Sequence edits in a nanobody designed against a Veillonella montpellierensis protein

The target was the replication initiator A N-terminal domain-containing protein of Veillonella montpellierensis.

Target sequence: MKNSFIQVNKKLIMKLGVDVAVLYSVLLDNKSFASSRNRLYDDGYFHVSVDRLKSFTGYCKKTQNKLLLVLEKNKLIKIAYFGMPKRRFIKVL

Starting nanobody, numbered sequentially along the chain: QVQLVETGGGLVQPGGSLRLSCTASGFSLSGRFMTWYRQAPGKQRELVAVIYPDDSETNYTDSVRGRFTISRDNTKNMVYLQMNSLKPEDTAVYYCNVPFNKSWGQGTQVTVSS

In silico complex, binder last:
């Protein structure tokens, strides 16, 4: 992993908590990776598996779903499920 | 203003072929997944075929694999479903869809009479 650091927005920590803010920053990192591989689809969606987010955050599926819903409720992301097999896609707003 | 219009359905005998067309307006198909779904009477809508944005990959539900082919023409902003070796169980309304699209077209009816 290049640069073993991610930037986390302090105002987001204060508004939504550290776990949500860290997850958001991990998603921004994953978006940049997907973009570099031409894997941003349909105006900005990228695939984010449960296992991939767990490898970056340590959060289990239940915790991921809880935190992702907070981000979506605050209009910071959109979550969609699609494909064969069905996969999780996220768009950062 | 985003619109998808399906055409090409009809009545066909078992073993026959049909080619469905889907015209997109209000947006470009370039860089997008495109899909076909179908819904038989009394059943839930099911994903039938998908084509990836770069056209390098397609996938199909098992019941149609080897018989149906999804393709597209980005210059015409159209997606197609070639359906060969049609069976009565393929009878359904067929819809094209852009994943994450909030609206659906009216669909096109395919009826395979036995």
């Amino acid at each position: 992993m290049k640069n073993s650091f991610i930037q986390v927005n302090k105002k987001l920590i204060m508004k939504l908590g550290v776990d949500v803010a860290v997850l958001y920053s991990v998603l921004l990192d994953n978006k940049s990776f997907a973009s570099s591989r031409n894997r941003l689809y349909d105006d900005g969606y990228f695939h984010v598996s449960v296992d991939r987010l767990k490898s970056f955050t340590g959060y289990c599926k239940k915790t991921q779903n809880k935190l992702l819903l907070v981000l979506e409720k605050n209009k910071l992301i959109k979550i969609a499920y699609f494909g064969m097999p069905k996969r999780r896609f996220i768009k950062v707003l | 203003q985003v619109q998808l219009v399906e055409t090409g359905g009809g009545l066909v005998q078992p073993g026959g072929s049909l080619r469905l067309s889907c015209t997109a307006s209000g947006f470009s198909l370039s860089g997008r997944f495109m899909t076909w779904y179908r819904q038989a009477p009394g059943k839930q809508r099911e994903l039938v075929a998908v084509i990836y944005p770069d056209d390098s990959e397609t996938n199909y539900t098992d019941s149609v694999r080897g018989r149906f082919t999804i393709s597209r023409d980005n210059t015409k902003n159209m997606v197609y479903l070639q359906m060969n070796s049609l069976k009565p169980e393929d009878t359904a309304v067929y819809y094209c869809n852009v994943p994450f699209n909030k609206s659906w077209g009216q669909g096109t009816q395919v009826t395979v009479s036995s």

All structures and binding effects were computed, not measured, and may be mistaken.

1. The first round put histidine in place of Gly31 in the nanobody's CDR1, and predicted binding was essentially unchanged. Glycine had formed a main-chain hydrogen bond with target Asp42. Histidine instead lay against target Asn38 and Tyr41 and bonded to the backbone of Leu40, apparently an even exchange. The starting design remained the parent sequence.

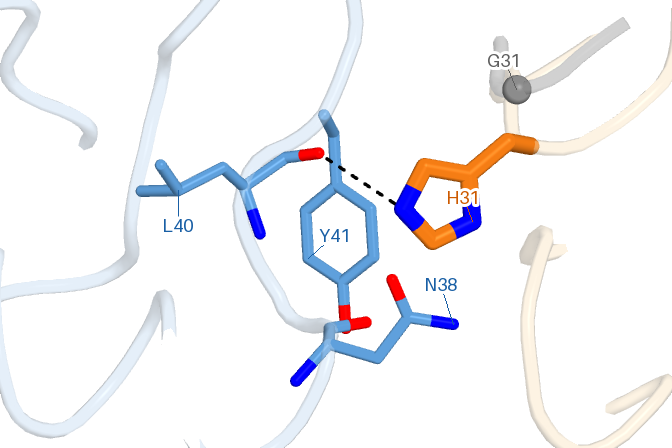
Histidine in place of Gly31 near target Asn38, Leu40 and Tyr41, with the old residue gray, the new one orange and the target blue. Here and below, any dashes link polar atoms that lie close in one sampled model; only those that persist from model to model count as bonds in the text.

2. Leucine in place of Phe33, also in CDR1, gave a better predicted binder and a new parent sequence. Phenylalanine had contacted target Tyr41, Phe82 and Phe89, with a backbone hydrogen bond to Asp42. Leucine stayed against Phe82 and bonded through its backbone to Tyr41. Binder Arg32 exchanged its salt bridge with target Asp43 for contacts at Leu40 and Tyr41, while binder Tyr52 gained a hydrogen bond to the backbone of target Pro85. The smaller side chain may have let the loops settle more favorably.

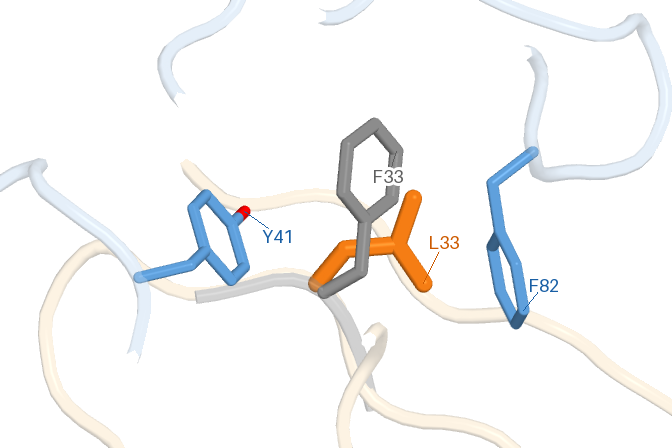
Leucine in place of Phe33 beside target Tyr41 and Phe82, with the old binder overlaid on the new pose.

3. With isoleucine in place of Val50 and aspartate in place of Glu57, both in CDR2, predicted affinity was higher. Isoleucine extended valine's contact with target Met84 to Gly83, and the shorter acid preserved the salt bridge to target Arg87. Binder Ser28, Ser30 and Arg32 also gained hydrogen bonds to target Asn38. Both edits were carried forward, although their contributions could not be separated.

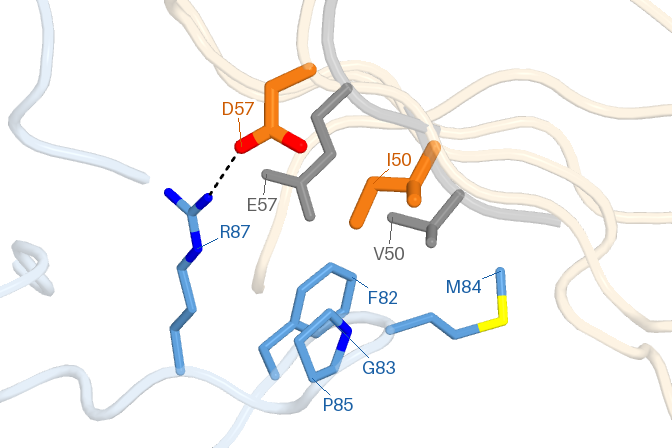
Isoleucine in place of Val50 and aspartate in place of Glu57, with target Phe82, Gly83, Met84, Pro85 and Arg87.

4. This round combined arginine in place of Gly31, proline in place of Asp54 in CDR2 and phenylalanine in place of Pro99 in CDR3. Predicted binding was much weaker, and the parent sequence stood. Arginine rested on target Asn38, whereas glycine had bonded to Arg39. Neither residue at binder position 54 touched the target consistently. Phenylalanine added target Phe89 to proline's contacts with Tyr41 and Phe82, but the loss of the CDR1 hydrogen bonds to Asn38 may have outweighed this.

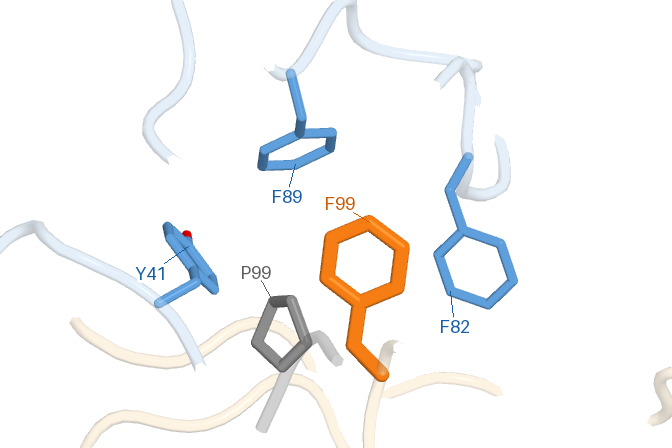
Phenylalanine in place of Pro99, with target Tyr41, Phe82 and Phe89.

5. A variant with histidine in place of Tyr52, tryptophan in place of Pro99 and asparagine in place of Phe100 was far less likely to bind, by the model, and was dropped. In the parent sequence, Tyr52 had bonded to the backbone of target Met84 and Pro85. Binder Pro99 and Phe100 together had covered a largely aromatic patch of the target, including Tyr41, Tyr45, Phe82 and Phe89. The variant could not be positioned reliably, so its contacts were unknown, though polar asparagine would be expected to suit that patch poorly.

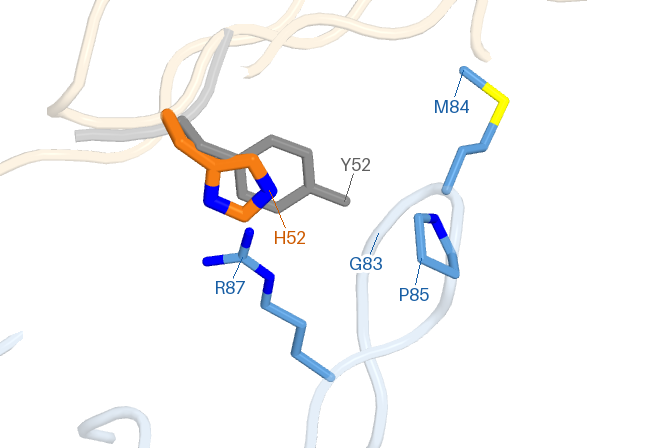
Histidine in place of Tyr52 near target Gly83, Met84, Pro85 and Arg87, with the variant overlaid on the earlier design's pose.

6. Isoleucine in place of Ser28 and proline in place of Leu33, in CDR1, accompanied leucine in place of Lys102, in CDR3. Predicted binding was greatly reduced, and none was kept. Isoleucine lacked serine's backbone bond to target Asn38 and only grazed Asp42. Proline still touched target Tyr41 and Phe82, but leucine's backbone bond to Tyr41 disappeared, perhaps because proline has no amide hydrogen. Removing the lysine ended its salt bridge with target Asp43, although binder Arg32 formed one there.

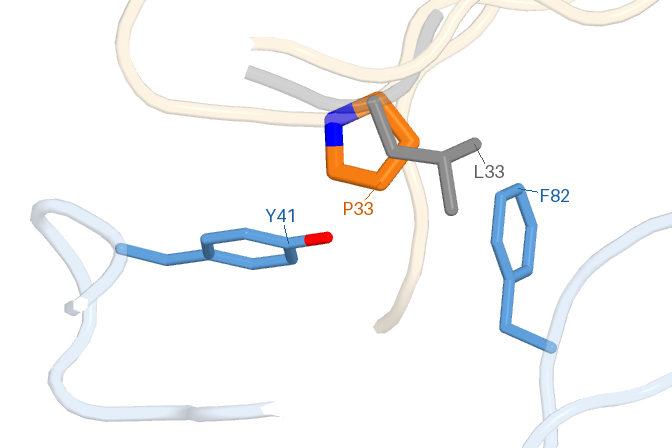
Proline in place of Leu33 beside target Tyr41 and Phe82, with the old binder overlaid on the new pose.

7. Glycine in place of Asn59, in CDR2, left predicted affinity about the same, and the parent sequence was retained. Asparagine had lain against target Met84 and bonded to its backbone, whereas glycine scarcely reached it. Binder Ile50 gained contact with target Phe82. Either this compensated, or the hydrogen bond had contributed little.

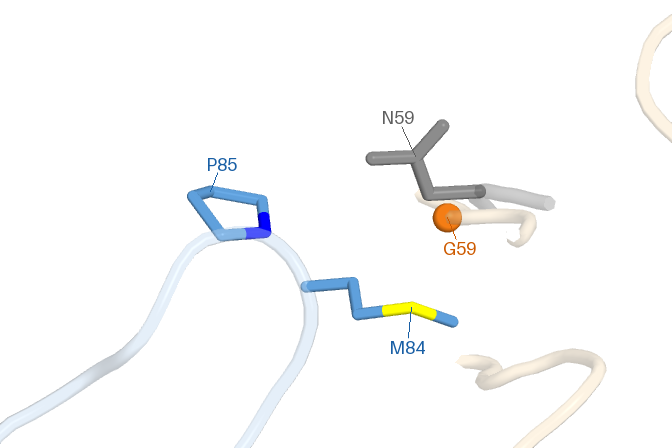
Glycine in place of Asn59, with target Met84 and Pro85.

8. Valine in place of Ile50, leucine in place of Pro53 and glutamate in place of Asp57, all in CDR2, produced a poorer predicted binder that was set aside. Valine kept target Met84 but lost Gly83, and glutamate still paired with Arg87. Proline had rested on target Arg39, whereas leucine merely brushed Tyr41 and His47. The CDR1 backbone bonds to target Asn38 and Arg39 also vanished, so the round seemed to undo the gains of round 3.

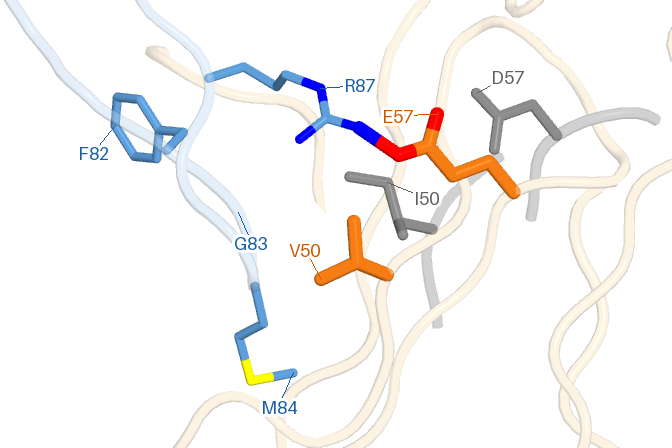
Valine in place of Ile50 and glutamate in place of Asp57, with target Phe82, Gly83, Met84 and Arg87.

9. Valine in place of Ile50 and leucine in place of Pro53 were next joined by proline in place of Asp54. Predicted binding was improved, and this became the parent sequence. Valine made only marginal contact with target Gly83 and Met84, but leucine now lay against Arg39 and Tyr41, with a backbone bond to the latter. Proline reached target Arg39, where aspartate had made no lasting contact. CDR1 traded its backbone bonds to target Asn38 and Arg39 for contacts with Asp42, Asp43 and Phe89. The rigid proline may have helped seat the leucine, although this variant also differed from that of round 8 in keeping Asp57.

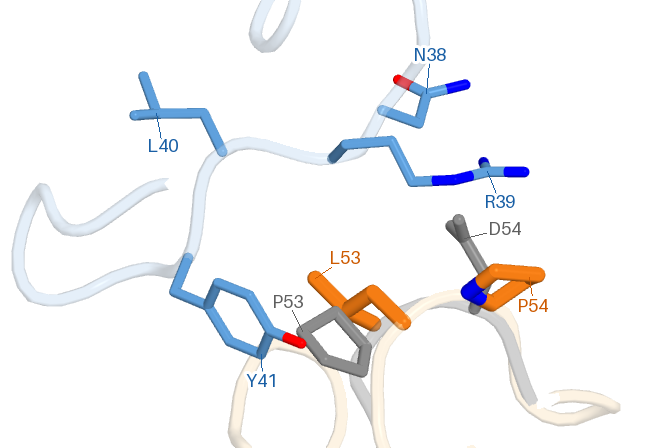
Leucine in place of Pro53 and proline in place of Asp54 near target Asn38, Arg39, Leu40 and Tyr41, with the old binder overlaid on the new pose.

10. With phenylalanine in place of Asn59 and isoleucine in place of Phe100, predicted affinity was far lower, and neither edit was adopted. The new phenylalanine touched target Met84 but could not reproduce asparagine's hydrogen bond. Isoleucine kept target Tyr45 and reached Phe89, but gave up Ala80 and Phe82. Binder Tyr52 also lost its bonds to the backbone of target Met84 and Pro85. Crowding in CDR2 or the loss of the CDR3 ring could each have been responsible.

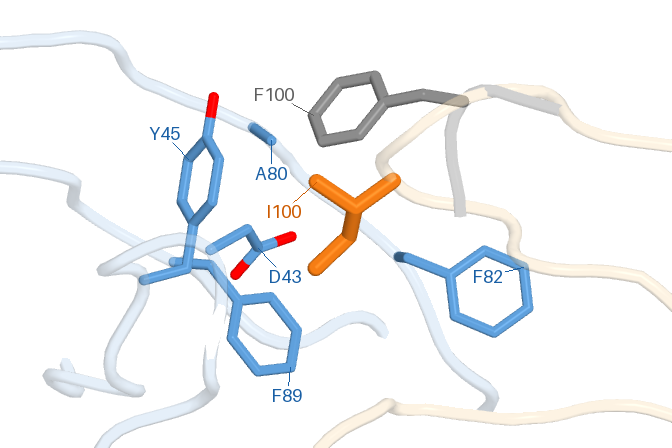
Isoleucine in place of Phe100, with target Asp43, Tyr45, Ala80, Phe82 and Phe89.

11. Arginine in place of Gly31, phenylalanine in place of Pro99 and leucine in place of Phe100 together made predicted binding stronger, and all were carried forward. Arginine kept glycine's main-chain bond to target Asp42, added a salt bridge to it and bonded to the backbone of Leu40. Proline had touched only target Phe82, but phenylalanine spanned Tyr45, Ala80, Phe82 and Phe89, taking over the role of binder Phe100, while leucine stayed on Tyr45. Arg31 and Phe99 had also appeared in round 4, which suggested that their value depended on the surrounding residues.

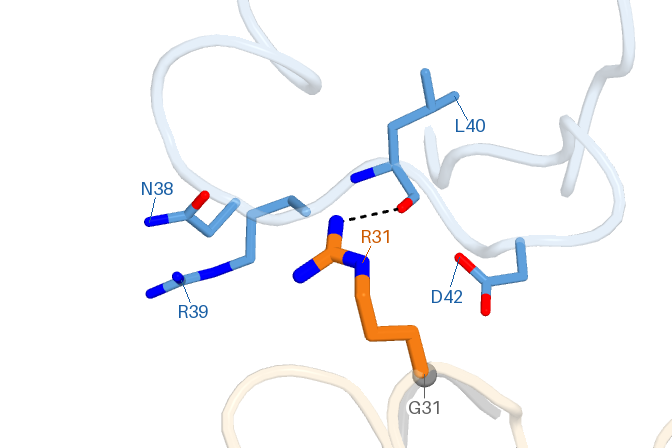
Arginine in place of Gly31, with target Asn38, Arg39, Leu40 and Asp42.

12. Predicted binding was weaker with isoleucine in place of Leu53 and proline in place of Leu100, so the parent sequence stayed. Isoleucine preserved leucine's contacts with target Arg39 and Tyr41. Proline left target Tyr45 and only skimmed Asp43, and binder Phe99 lost target Phe89. These changes pointed to poorer CDR3 packing, although neither edit was tested alone.

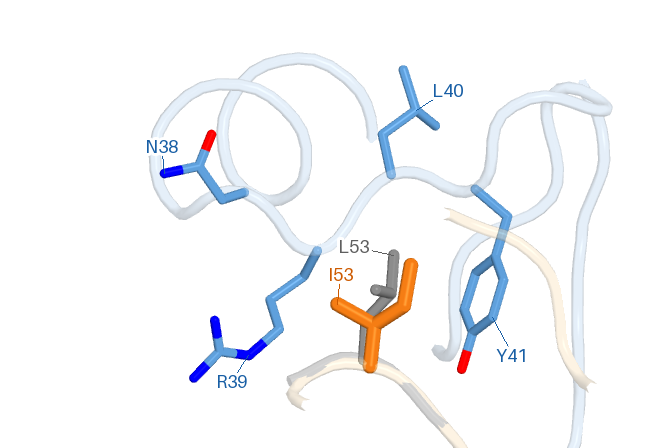
Isoleucine in place of Leu53, with target Asn38, Arg39, Leu40 and Tyr41.

13. Isoleucine in place of Asn59 made no appreciable difference to predicted binding and was not kept. Contact with target Met84 persisted, but the hydrogen bonds to its backbone from binder positions 52 and 59 were lost. Binder Val50 and Thr61 gained contact with target Phe82 and Met84, respectively. As in round 7, asparagine appeared dispensable.

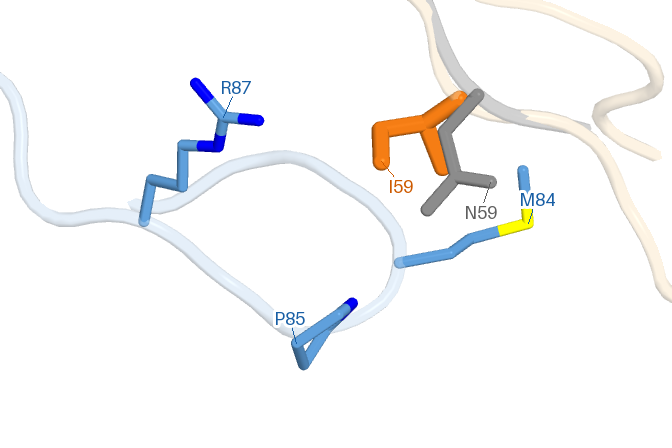
Isoleucine in place of Asn59, with target Met84, Pro85 and Arg87.

14. Lysine in place of Arg32, histidine in place of Tyr52 and histidine in place of Pro54 yielded a much poorer predicted binder, which was discarded. Lysine turned arginine's contact with target Asp42 into a salt bridge. Binder His52 bonded to target Tyr41 and stayed against Arg87, but lacked tyrosine's contacts with Met84 and Phe89. Binder His54 lost proline's contact with target Arg39, and Leu53 lost its bond to target Tyr41. The new salt bridge apparently could not offset a loosened CDR2.

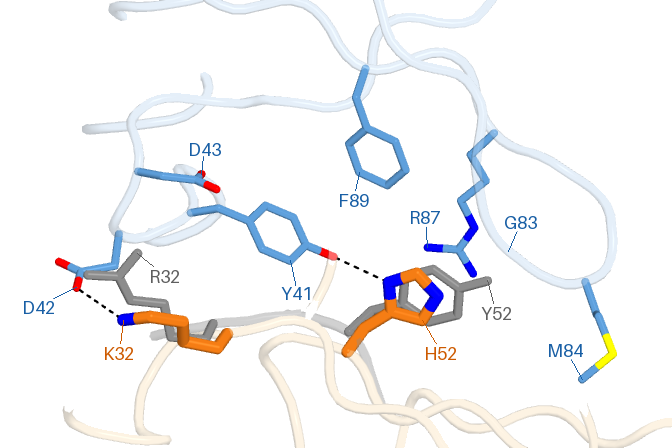
Histidine in place of Tyr52 and lysine in place of Arg32, with target Tyr41, Asp42, Asp43, Gly83, Met84, Arg87 and Phe89.

15. Phenylalanine in place of Leu33, with isoleucine in place of Leu53, sharply reduced predicted binding, leaving the parent sequence as it was. Phenylalanine touched the same target rings as leucine: Tyr41, Phe82 and Phe89. Isoleucine, however, lost target Arg39 and the backbone bond to Tyr41, and the salt bridge to target Asp42 passed from binder Arg31 to Arg32. Since Ile53 had kept its contacts in round 12, the bulkier ring may have disturbed its neighbors, consistent with round 2.

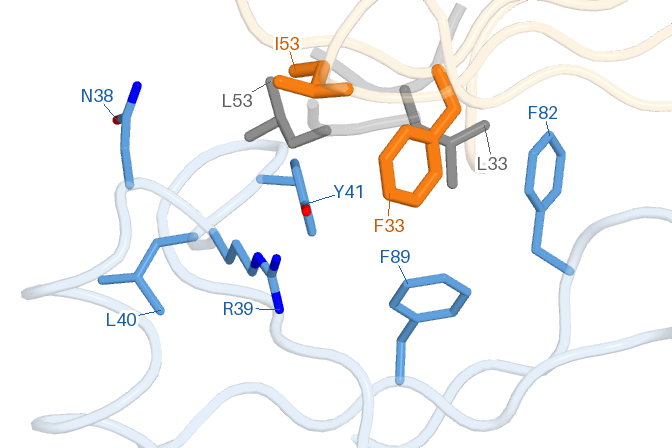
Phenylalanine in place of Leu33 and isoleucine in place of Leu53, with target Asn38, Arg39, Leu40, Tyr41, Phe82 and Phe89.

16. With asparagine in place of Arg32, glycine in place of Val50 and aspartate in place of Tyr52, predicted affinity was much lower, and the edits were rejected. Asparagine hydrogen-bonded to target Asp42, on which arginine had rested, while glycine nearly lost valine's contact with Met84. Aspartate bonded to target Tyr41 and paired with Arg87, but gave up tyrosine's contacts with Met84 and Phe89. Binder Leu33 also lost target Phe89, and Leu53 its bond to target Tyr41. The added polar contacts seemed a poor substitute for nonpolar packing.

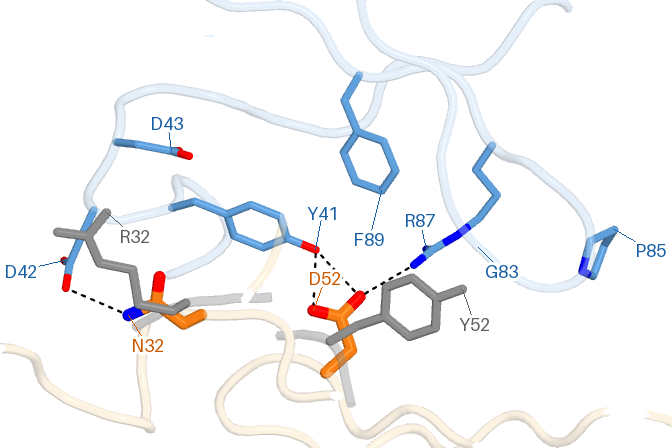
Aspartate in place of Tyr52 and asparagine in place of Arg32, with target Tyr41, Asp42, Asp43, Gly83, Pro85, Arg87 and Phe89.

The best design was that of round 11, a far better predicted binder than the starting nanobody, with a confidently modelled interface. It differed from the start by Arg31, Leu33, Leu53, Pro54, Asp57, Phe99 and Leu100.

Final sequence: QVQLVETGGGLVQPGGSLRLSCTASGFSLSRRLMTWYRQAPGKQRELVAVIYLPDSDTNYTDSVRGRFTISRDNTKNMVYLQMNSLKPEDTAVYYCNVFLNKSWGQGTQVTVSS

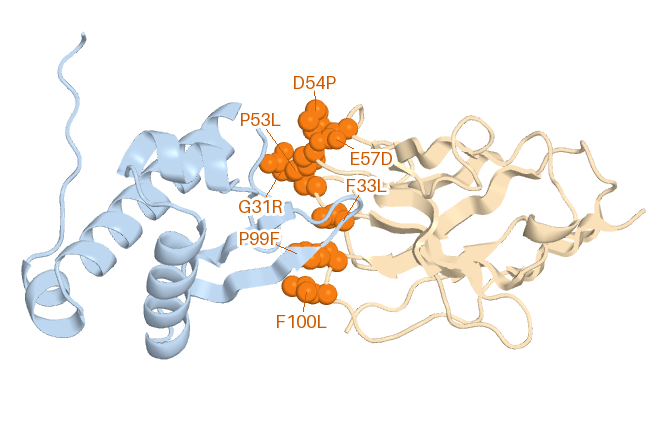
The whole final complex, with the target pale blue, the binder pale orange and the side chains that differ from the start as orange spheres.

The predictions favored nonpolar cover for the target's Tyr41, Tyr45, Ala80, Phe82 and Phe89. On the binder, this meant leucine rather than phenylalanine at position 33, the only improvement traced to a single edit, and a phenylalanine in CDR3, at position 99 beside Leu100 in the best design. Binder Thr35, Leu47 and Val50 completed the packing around target Phe82 and Met84. In CDR2, the favored arrangement had Tyr52 bridging target Met84, Arg87 and Phe89, with Leu53 and Pro54 against the target loop bearing Arg39 and Tyr41. Complementary charges accompanied this packing: binder Arg31, next to Arg32, paired with target Asp42, and binder Asp57 with target Arg87. Binder position 59 tolerated glycine or isoleucine.

The predictions disfavored variants that replaced binder Tyr52 with histidine or aspartate, left CDR3 without a phenylalanine, or placed proline at position 33 or 100. Each of these came with other edits, so the warnings applied to combinations. New salt bridges did not rescue predicted binding when the surrounding packing and backbone hydrogen bonds were lost.